# A minibinder on a strand of amoebiasin-1

An isoleucine flanked by two aspartates marks this site on the putative amoebiasin-1 of Entamoeba invadens, placing hydrophobic and acidic side chains along a single β-strand. All structures and binding outcomes described here are computed, and none comes from experiment.

Target sequence: MSLTEKNNGQTIQMTFGQKQKITLNGNPTTGYSWMVIESTGVTADIDYVQDPCEPGMCGVPGTYTITLTATQRGEGQIVLAYKRAWETKAPASKFSLKLSIL

Starting 64-residue binder: GKSIMELFEEAIEEIKREHPNTPLEYQIDKETNELAIRAGNETYYFKANAKTGKIRLFYIMRFR

Predicted structure:
Amino acid sequence: MSLTEKNNGQTIQMTFGQKQKITLNGNPTTGYSWMVIESTGVTADIDYVQDPCEPGMCGVPGTYTITLTATQRGEGQIVLAYKRAWETKAPASKFSLKLSIL
Amino acid sequence: GKSIMELFEEAIEEIKREHPNTPLEYQIDKETNELAIRAGNETYYFKANAKTGKIRLFYIMRFR
Repeated sequence: MSLTEKNNGQTIQMTFGQKQKITLNGNPTTGYSWMVIESTGVTADIDYVQDPCEPGMCGVPGTYTITLTATQRGEGQIVLAYKRAWETKAPASKFSLKLSIL
Repeated sequence: GKSIMELFEEAIEEIKREHPNTPLEYQIDKETNELAIRAGNETYYFKANAKTGKIRLFYIMRFR
């Protein structure tokens, strides 16, 4: 089961070593991408795959799949920001979860 | 203990050993003590703590 934008700000329960997927949309041809700002009790592995497109028409958006792996029992969190890689200004969007890791 | 730059250098050498035939690009964010190392379509993100002298890999980004 994959979490989406609708789960932003929620608290979820994980068990130690469990993997949890998050699916978010984005378009890195705009210079923006989903980046991890904070990761406590989990590590993240982010895969981006562009939506299918016809040859010559490949400026389309795609899907980020963020796979969390629970690495520490207790309370944790993940905070993702949709921003340009090296900017420190406010991001265009944020996604976060609070984690209860058993 | 080790400096932040020494920790970053060690992380770069580790990724270089894992990708011996891939040119690496890297950038440092001194405000957050973060290091990004790009190896082809993968980027490894490390965070260092100057007080503890420790560095950790906190995520990997892959463009497929």

The binder's fourth strand pairs with the target, with binder I60, R62 and R64 hydrogen bonding to the backbone of target A44, I46 and Y48. Binder F58, Y59, M61 and F63 supply hydrophobic packing. Every mutation is on the binder, and each mutant is built on and compared with the current lead, initially the starting design.

## The paired strand and its surroundings

Q27H leaves the modelled interface essentially unchanged. In the binder's first strand, glutamine has no steady target contact, while histidine packs against target W86, as binder D29 now does too. These peripheral contacts bring no clear benefit, and the mutation is not kept.

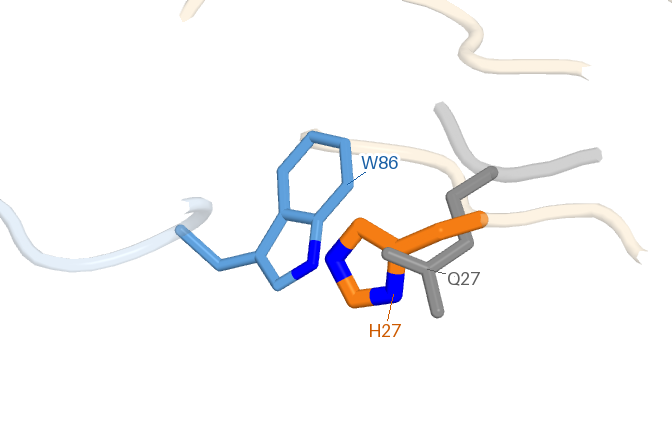
Q27H near target W86, with the old side chain in gray, the new one in orange and target residues in blue. Dashes in these pictures mark polar contacts in a single prediction; only those that persist from model to model count as bonds in the text.

R62K/F63Y is disfavored by the calculation. In the lead, binder R62 forms a salt bridge with target D45 and lies against D47, while binder F63 packs on target P28 and Y48. The mutant cannot be placed with confidence. Lysine's shorter reach or tyrosine's added hydroxyl could be responsible, but the pair does not separate them.

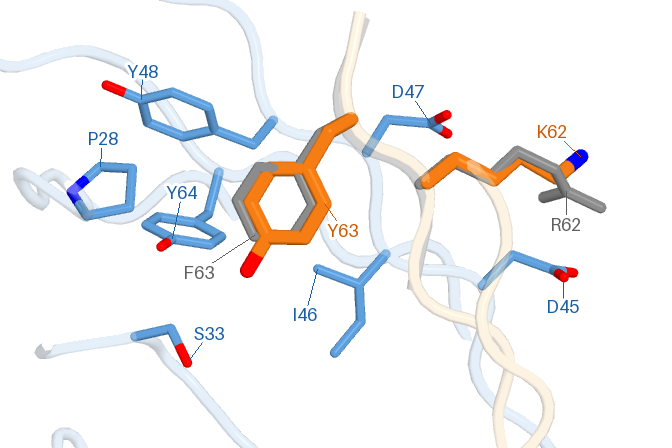
R62K/F63Y with target P28, D45, I46, D47, Y48 and Y64.

With R56Y/R62Y, the modelled interface deteriorates sharply. Tyrosines replace both the arginine that hydrogen bonds to the backbone of target S39 and the one that pairs with target D45. No reliable pose emerges, and the loss of positive charge is only a possible explanation.

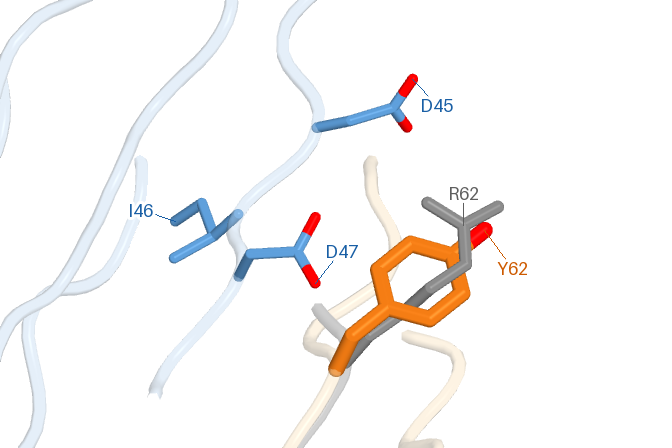
The R62Y mutation with target D45, I46 and D47.

The calculation disfavors A36L, in the binder's second strand. Alanine has no steady target contact, and leucine only grazes target A85. Meanwhile, binder R56 loses its bond to target S39, and binder Y59 and I60 lose their contacts with target A44. The extra bulk may shift the binder enough to loosen that end of the pairing.

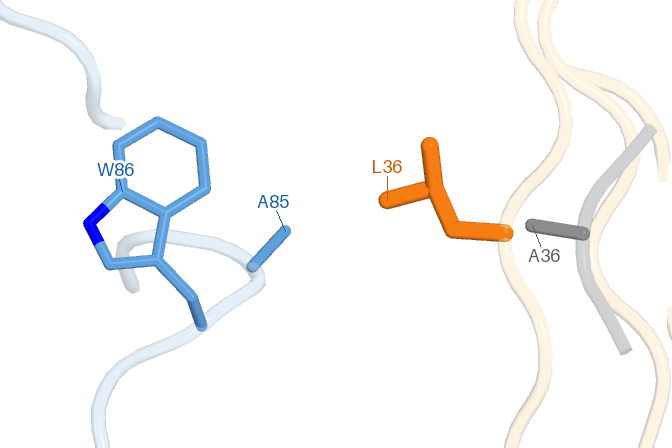
A36L beside target A85 and W86.

F58P/R62Q is strongly disfavored and yields no dependable pose. It removes the phenylalanine that packs on target V36 along with the arginine that pairs with target D45. Proline lacks a backbone NH and generally suits β-pairing poorly, although its share of the damage is unknown.

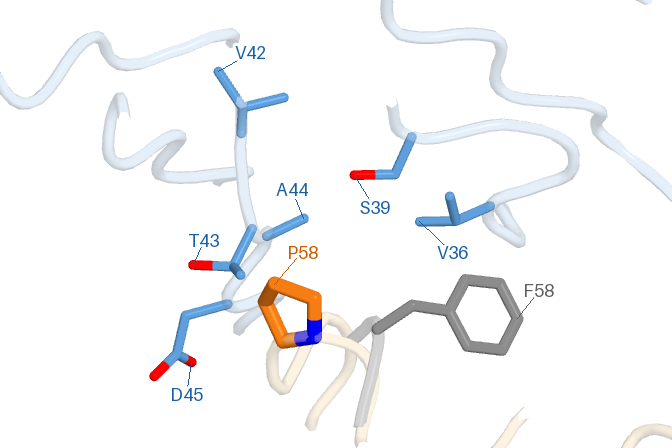
F58P, laid onto the earlier design's pose, with target V36, S39, T43, A44 and D45.

E31I makes no appreciable difference to the calculation. Neither glutamate nor isoleucine holds a steady target contact from this binder loop, which probably explains the indifference. The starting design remains the current lead.

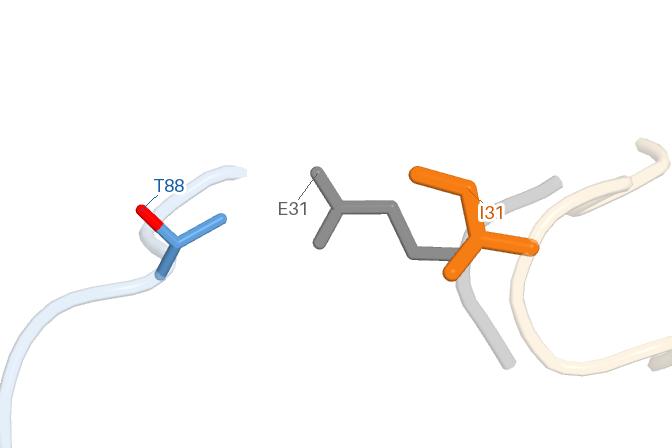
E31I with target T88.

## The hydrophobic patch and the aspartates

The modelled interface improves with F58T/Y59W. Binder T58 gives up phenylalanine's packing on target V36 and gains a backbone hydrogen bond with target A44. Binder W59 keeps tyrosine's contacts with target V36, A44 and I46, and its larger ring also reaches M35. Further along, binder R62 gains packing on target D45, and binder R64 on target Y48 and V49.

A strand-friendly threonine beside a broad aromatic ring may seat the whole strand better, though this mutant alone cannot divide the credit. Both mutations enter the current lead.

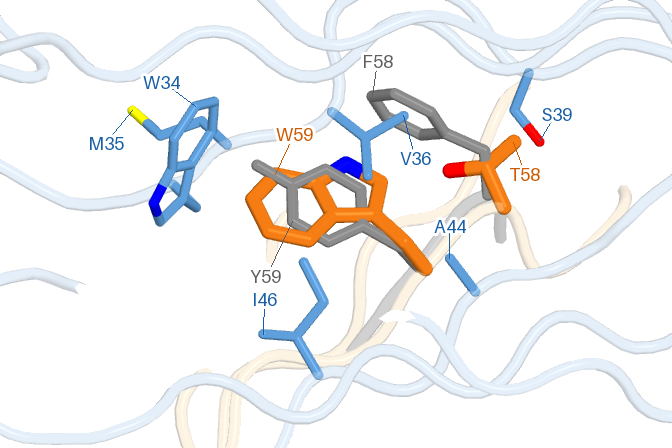
F58T/Y59W with target M35, V36, S39, A44 and I46.

R62Y alone makes the modelled interface deteriorate severely, leaving no trustworthy pose. Arginine lies across target D45 and D47 and forms a salt bridge with D45, and a rigid, neutral ring probably fits that acidic surface poorly. This mutation could therefore account for the earlier R56Y/R62Y result without any contribution from R56Y.

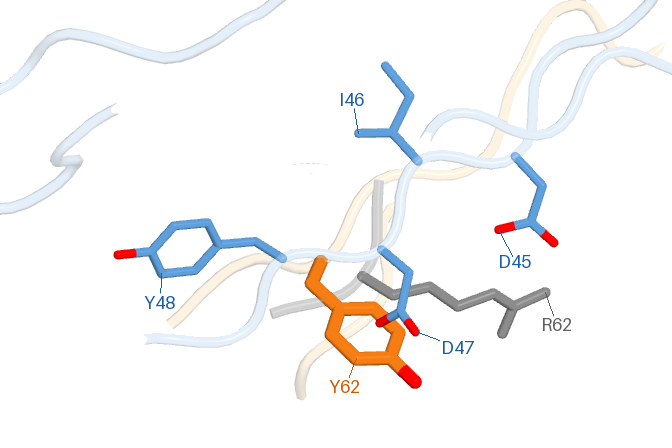
R62Y, laid onto the earlier design's pose, with target D45, I46, D47 and Y48.

R64Q comes out about level with the lead. At the binder's C-terminus, glutamine replaces the salt bridge to target D47 with a hydrogen bond and packing, while keeping the contacts with target Y48 and V49. A neutral polar group appears sufficient here, but the mutation is not adopted.

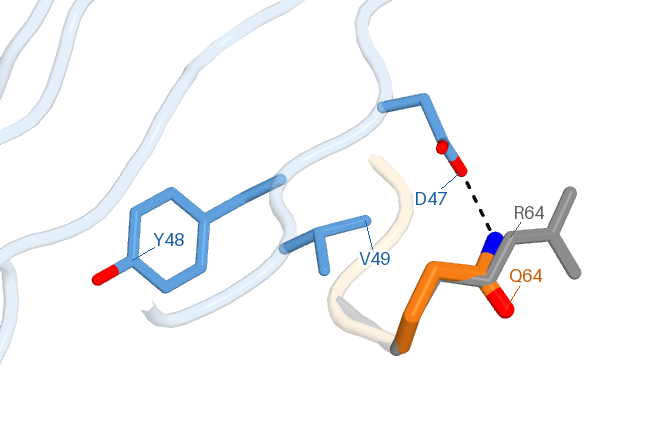
R64Q with target D47, Y48 and V49.

The modelled interface deteriorates with T58F/I60V. The restored phenylalanine packs on target V36 and S39 and retains the backbone bond to A44, so that bond does not require threonine. Valine keeps isoleucine's backbone bonds but loses its packing on target D45, and binder R64 stops packing on target Y48. Either mutation could carry the cost.

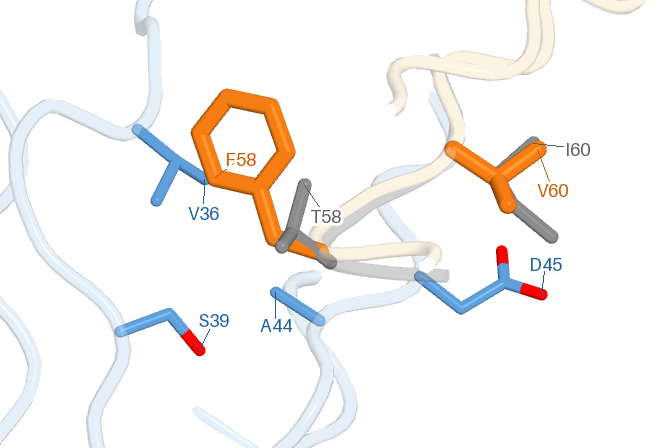
T58F/I60V with target V36, S39, A44 and D45.

Reverting the tryptophan with W59Y is disfavored. Tyrosine still covers target V36, A44 and I46 but no longer reaches M35. Binder R62 also loses its packing on target D45, and binder R64 its packing on target Y48. Because binder T58 stays in place, this mutant shows that tryptophan itself contributes to the predicted gain, plausibly through its wider ring.

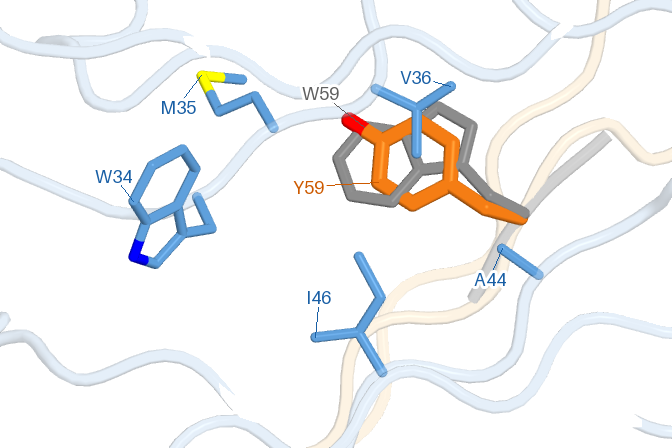
W59Y with target M35, V36, A44 and I46.

M61W is heavily disfavored by the calculation. The binder's methionine packs between target I46 and Y64, whereas the tryptophan mutant has no convincing pose. A flexible chain may fit a space that is too tight for a rigid double ring.

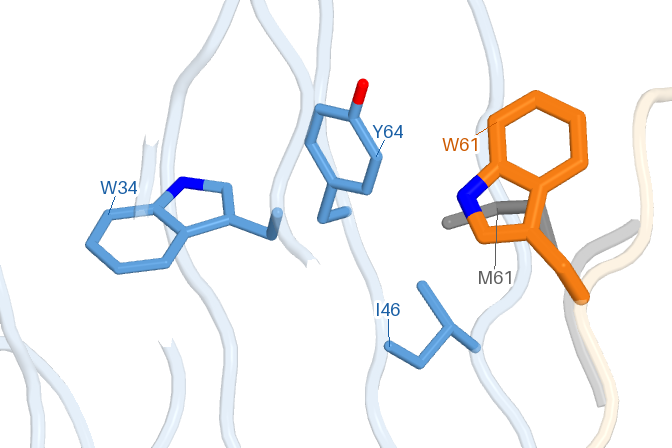
M61W with target W34, I46 and Y64.

## Along the acidic face

R64W brings a steep deterioration of the modelled interface, and the binder's placement becomes uncertain. It removes the salt bridge to target D47 and the chain that packs on target Y48 and V49. Since glutamine is tolerated here, tryptophan's bulk and hydrophobicity are likelier causes than the missing charge.

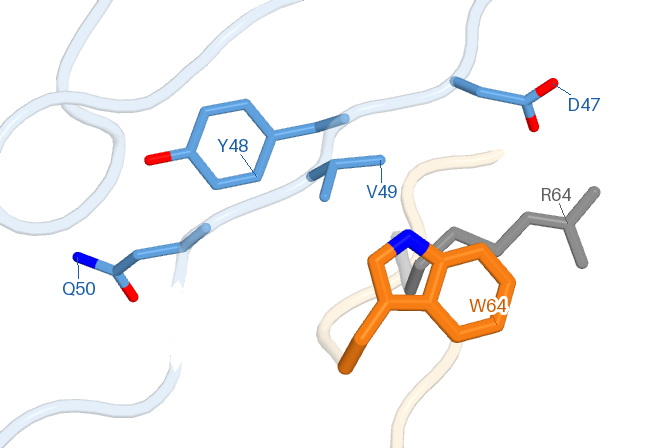
R64W with target D47, Y48, V49 and Q50.

The calculation also disfavors R62H. Histidine preserves the backbone bonds to target I46 and Y48 and the packing on D47. At target D45, however, a hydrogen bond replaces the salt bridge and packing. This shorter, mostly neutral side chain seems to match the aspartates less well than arginine, though better than tyrosine.

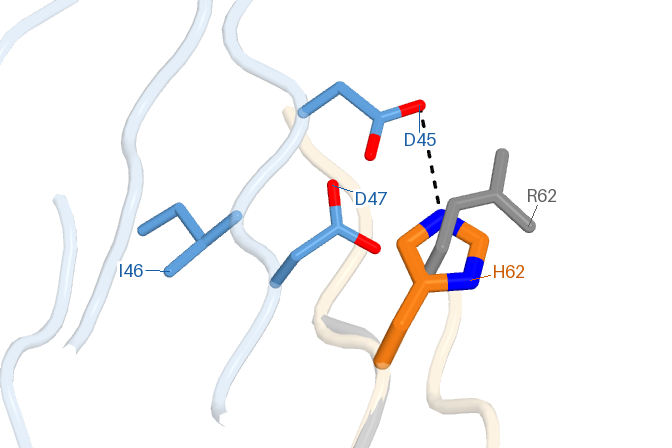
R62H with target D45, I46 and D47.

With L57T/R62M, the modelled interface deteriorates drastically and no pose is credible. Binder L57 only brushes target T43 in the lead, while methionine at position 62 has no charge to offer target D45. The result fits a preference for arginine, but L57T could also disturb the binder's own fold.

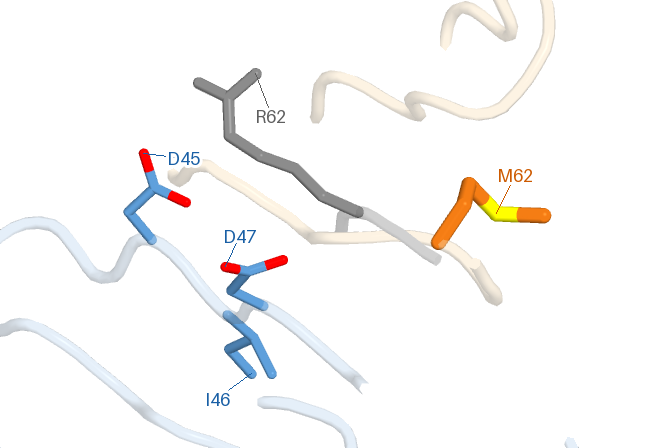
R62M, laid onto the earlier design's pose, with target D45, I46 and D47.

I60T is favored by the calculation. Threonine keeps the backbone bonds to target A44 and I46 and replaces isoleucine's packing on D45 with a hydrogen bond. It is β-branched like isoleucine, and its hydroxyl is plausibly a better neighbor for a carboxylate.

The gain comes even though binder R62 loses its salt bridge and packing with target D45, and binder R64 its packing on target Y48. That salt bridge is thus dispensable in this setting. I60T joins the current lead.

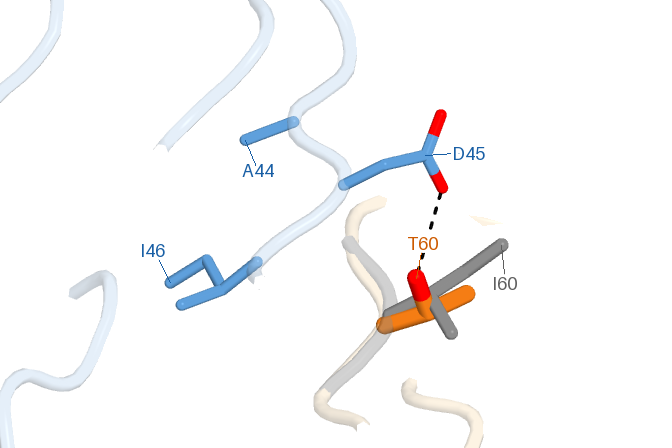
I60T with target A44, D45 and I46.

With R64H, the modelled interface improves. Histidine exchanges the salt bridge to target D47 for a hydrogen bond and packing, and keeps the backbone bond to Y48 and the contact with V49. A compact polar ring may sit well here, although glutamine makes similar contacts in an earlier lead with no gain, so contacts alone do not explain the result. R64H is carried forward.

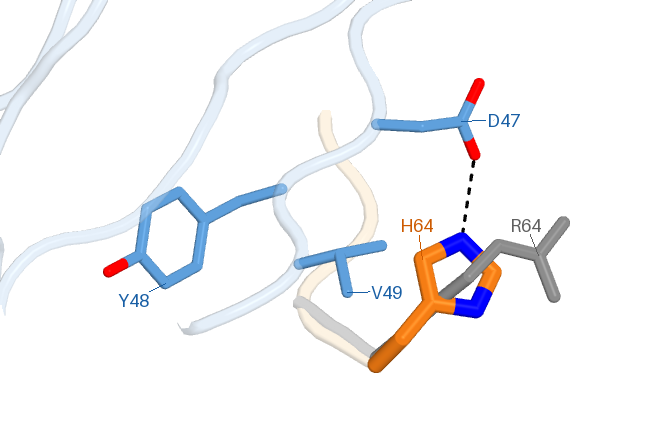
R64H with target D47, Y48 and V49.

## The patch around target V36

W59M is strongly disfavored. Methionine touches target M35, V36 and I46 but loses A44. New contacts do not compensate: binder Y45 packs on target M35, binder R56 hydrogen bonds to target S39, and binder R62 forms a salt bridge with target D47. Taken with W59Y, this suggests that the patch needs a broad ring spanning both M35 and A44. Tryptophan stays.

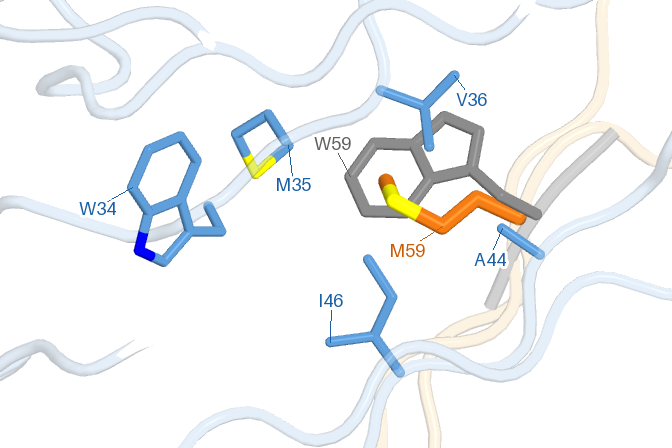
W59M with target M35, V36, A44 and I46.

## What the target wants

The best design carries F58T/Y59W/I60T/R64H. The calculation favors it over the start by a wide margin, and its predicted interface is confident.

Final sequence: GKSIMELFEEAIEEIKREHPNTPLEYQIDKETNELAIRAGNETYYFKANAKTGKIRLTWTMRFH

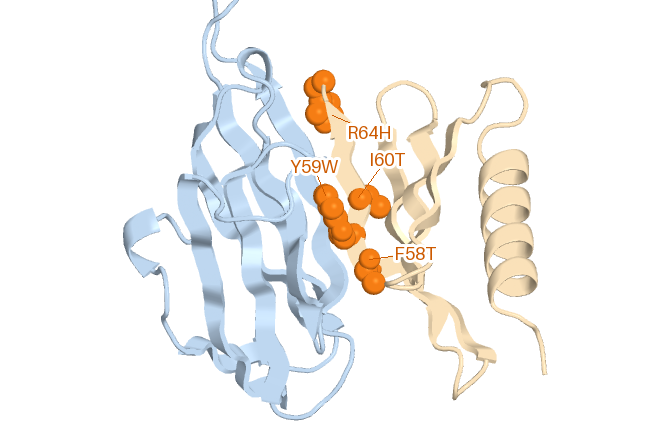
The final complex, with the target in pale blue, the binder in pale orange and side chains that differ from the start as orange spheres.

The predictions favor a binder strand paired with the backbone of target A44, I46 and Y48 through binder positions 58, 60, 62 and 64. On the hydrophobic side, they favor tryptophan at binder position 59, covering target M35, V36, A44 and I46. The design also retains a flexible M61 against target I46 and Y64, and F63 against target P28 and Y48. Binder T58, F63 and R56, which bonds to target S39, are never mutated alone, so their individual preferences remain open.

Facing the aspartates, the calculation prefers compact hydrogen-bonding side chains: binder T60 for target D45 and binder H64 for target D47. Arginine remains the choice at binder position 62, since every mutant replacing it is disfavored. Those mutants all precede I60T, however, and the final R62 holds only backbone bonds.

The predictions argue against tryptophan at binder positions 61 and 64, tyrosine or histidine at 62, smaller side chains at 59 and added bulk at 36. The peripheral mutations at binder positions 27 and 31 offer no clear predicted gain.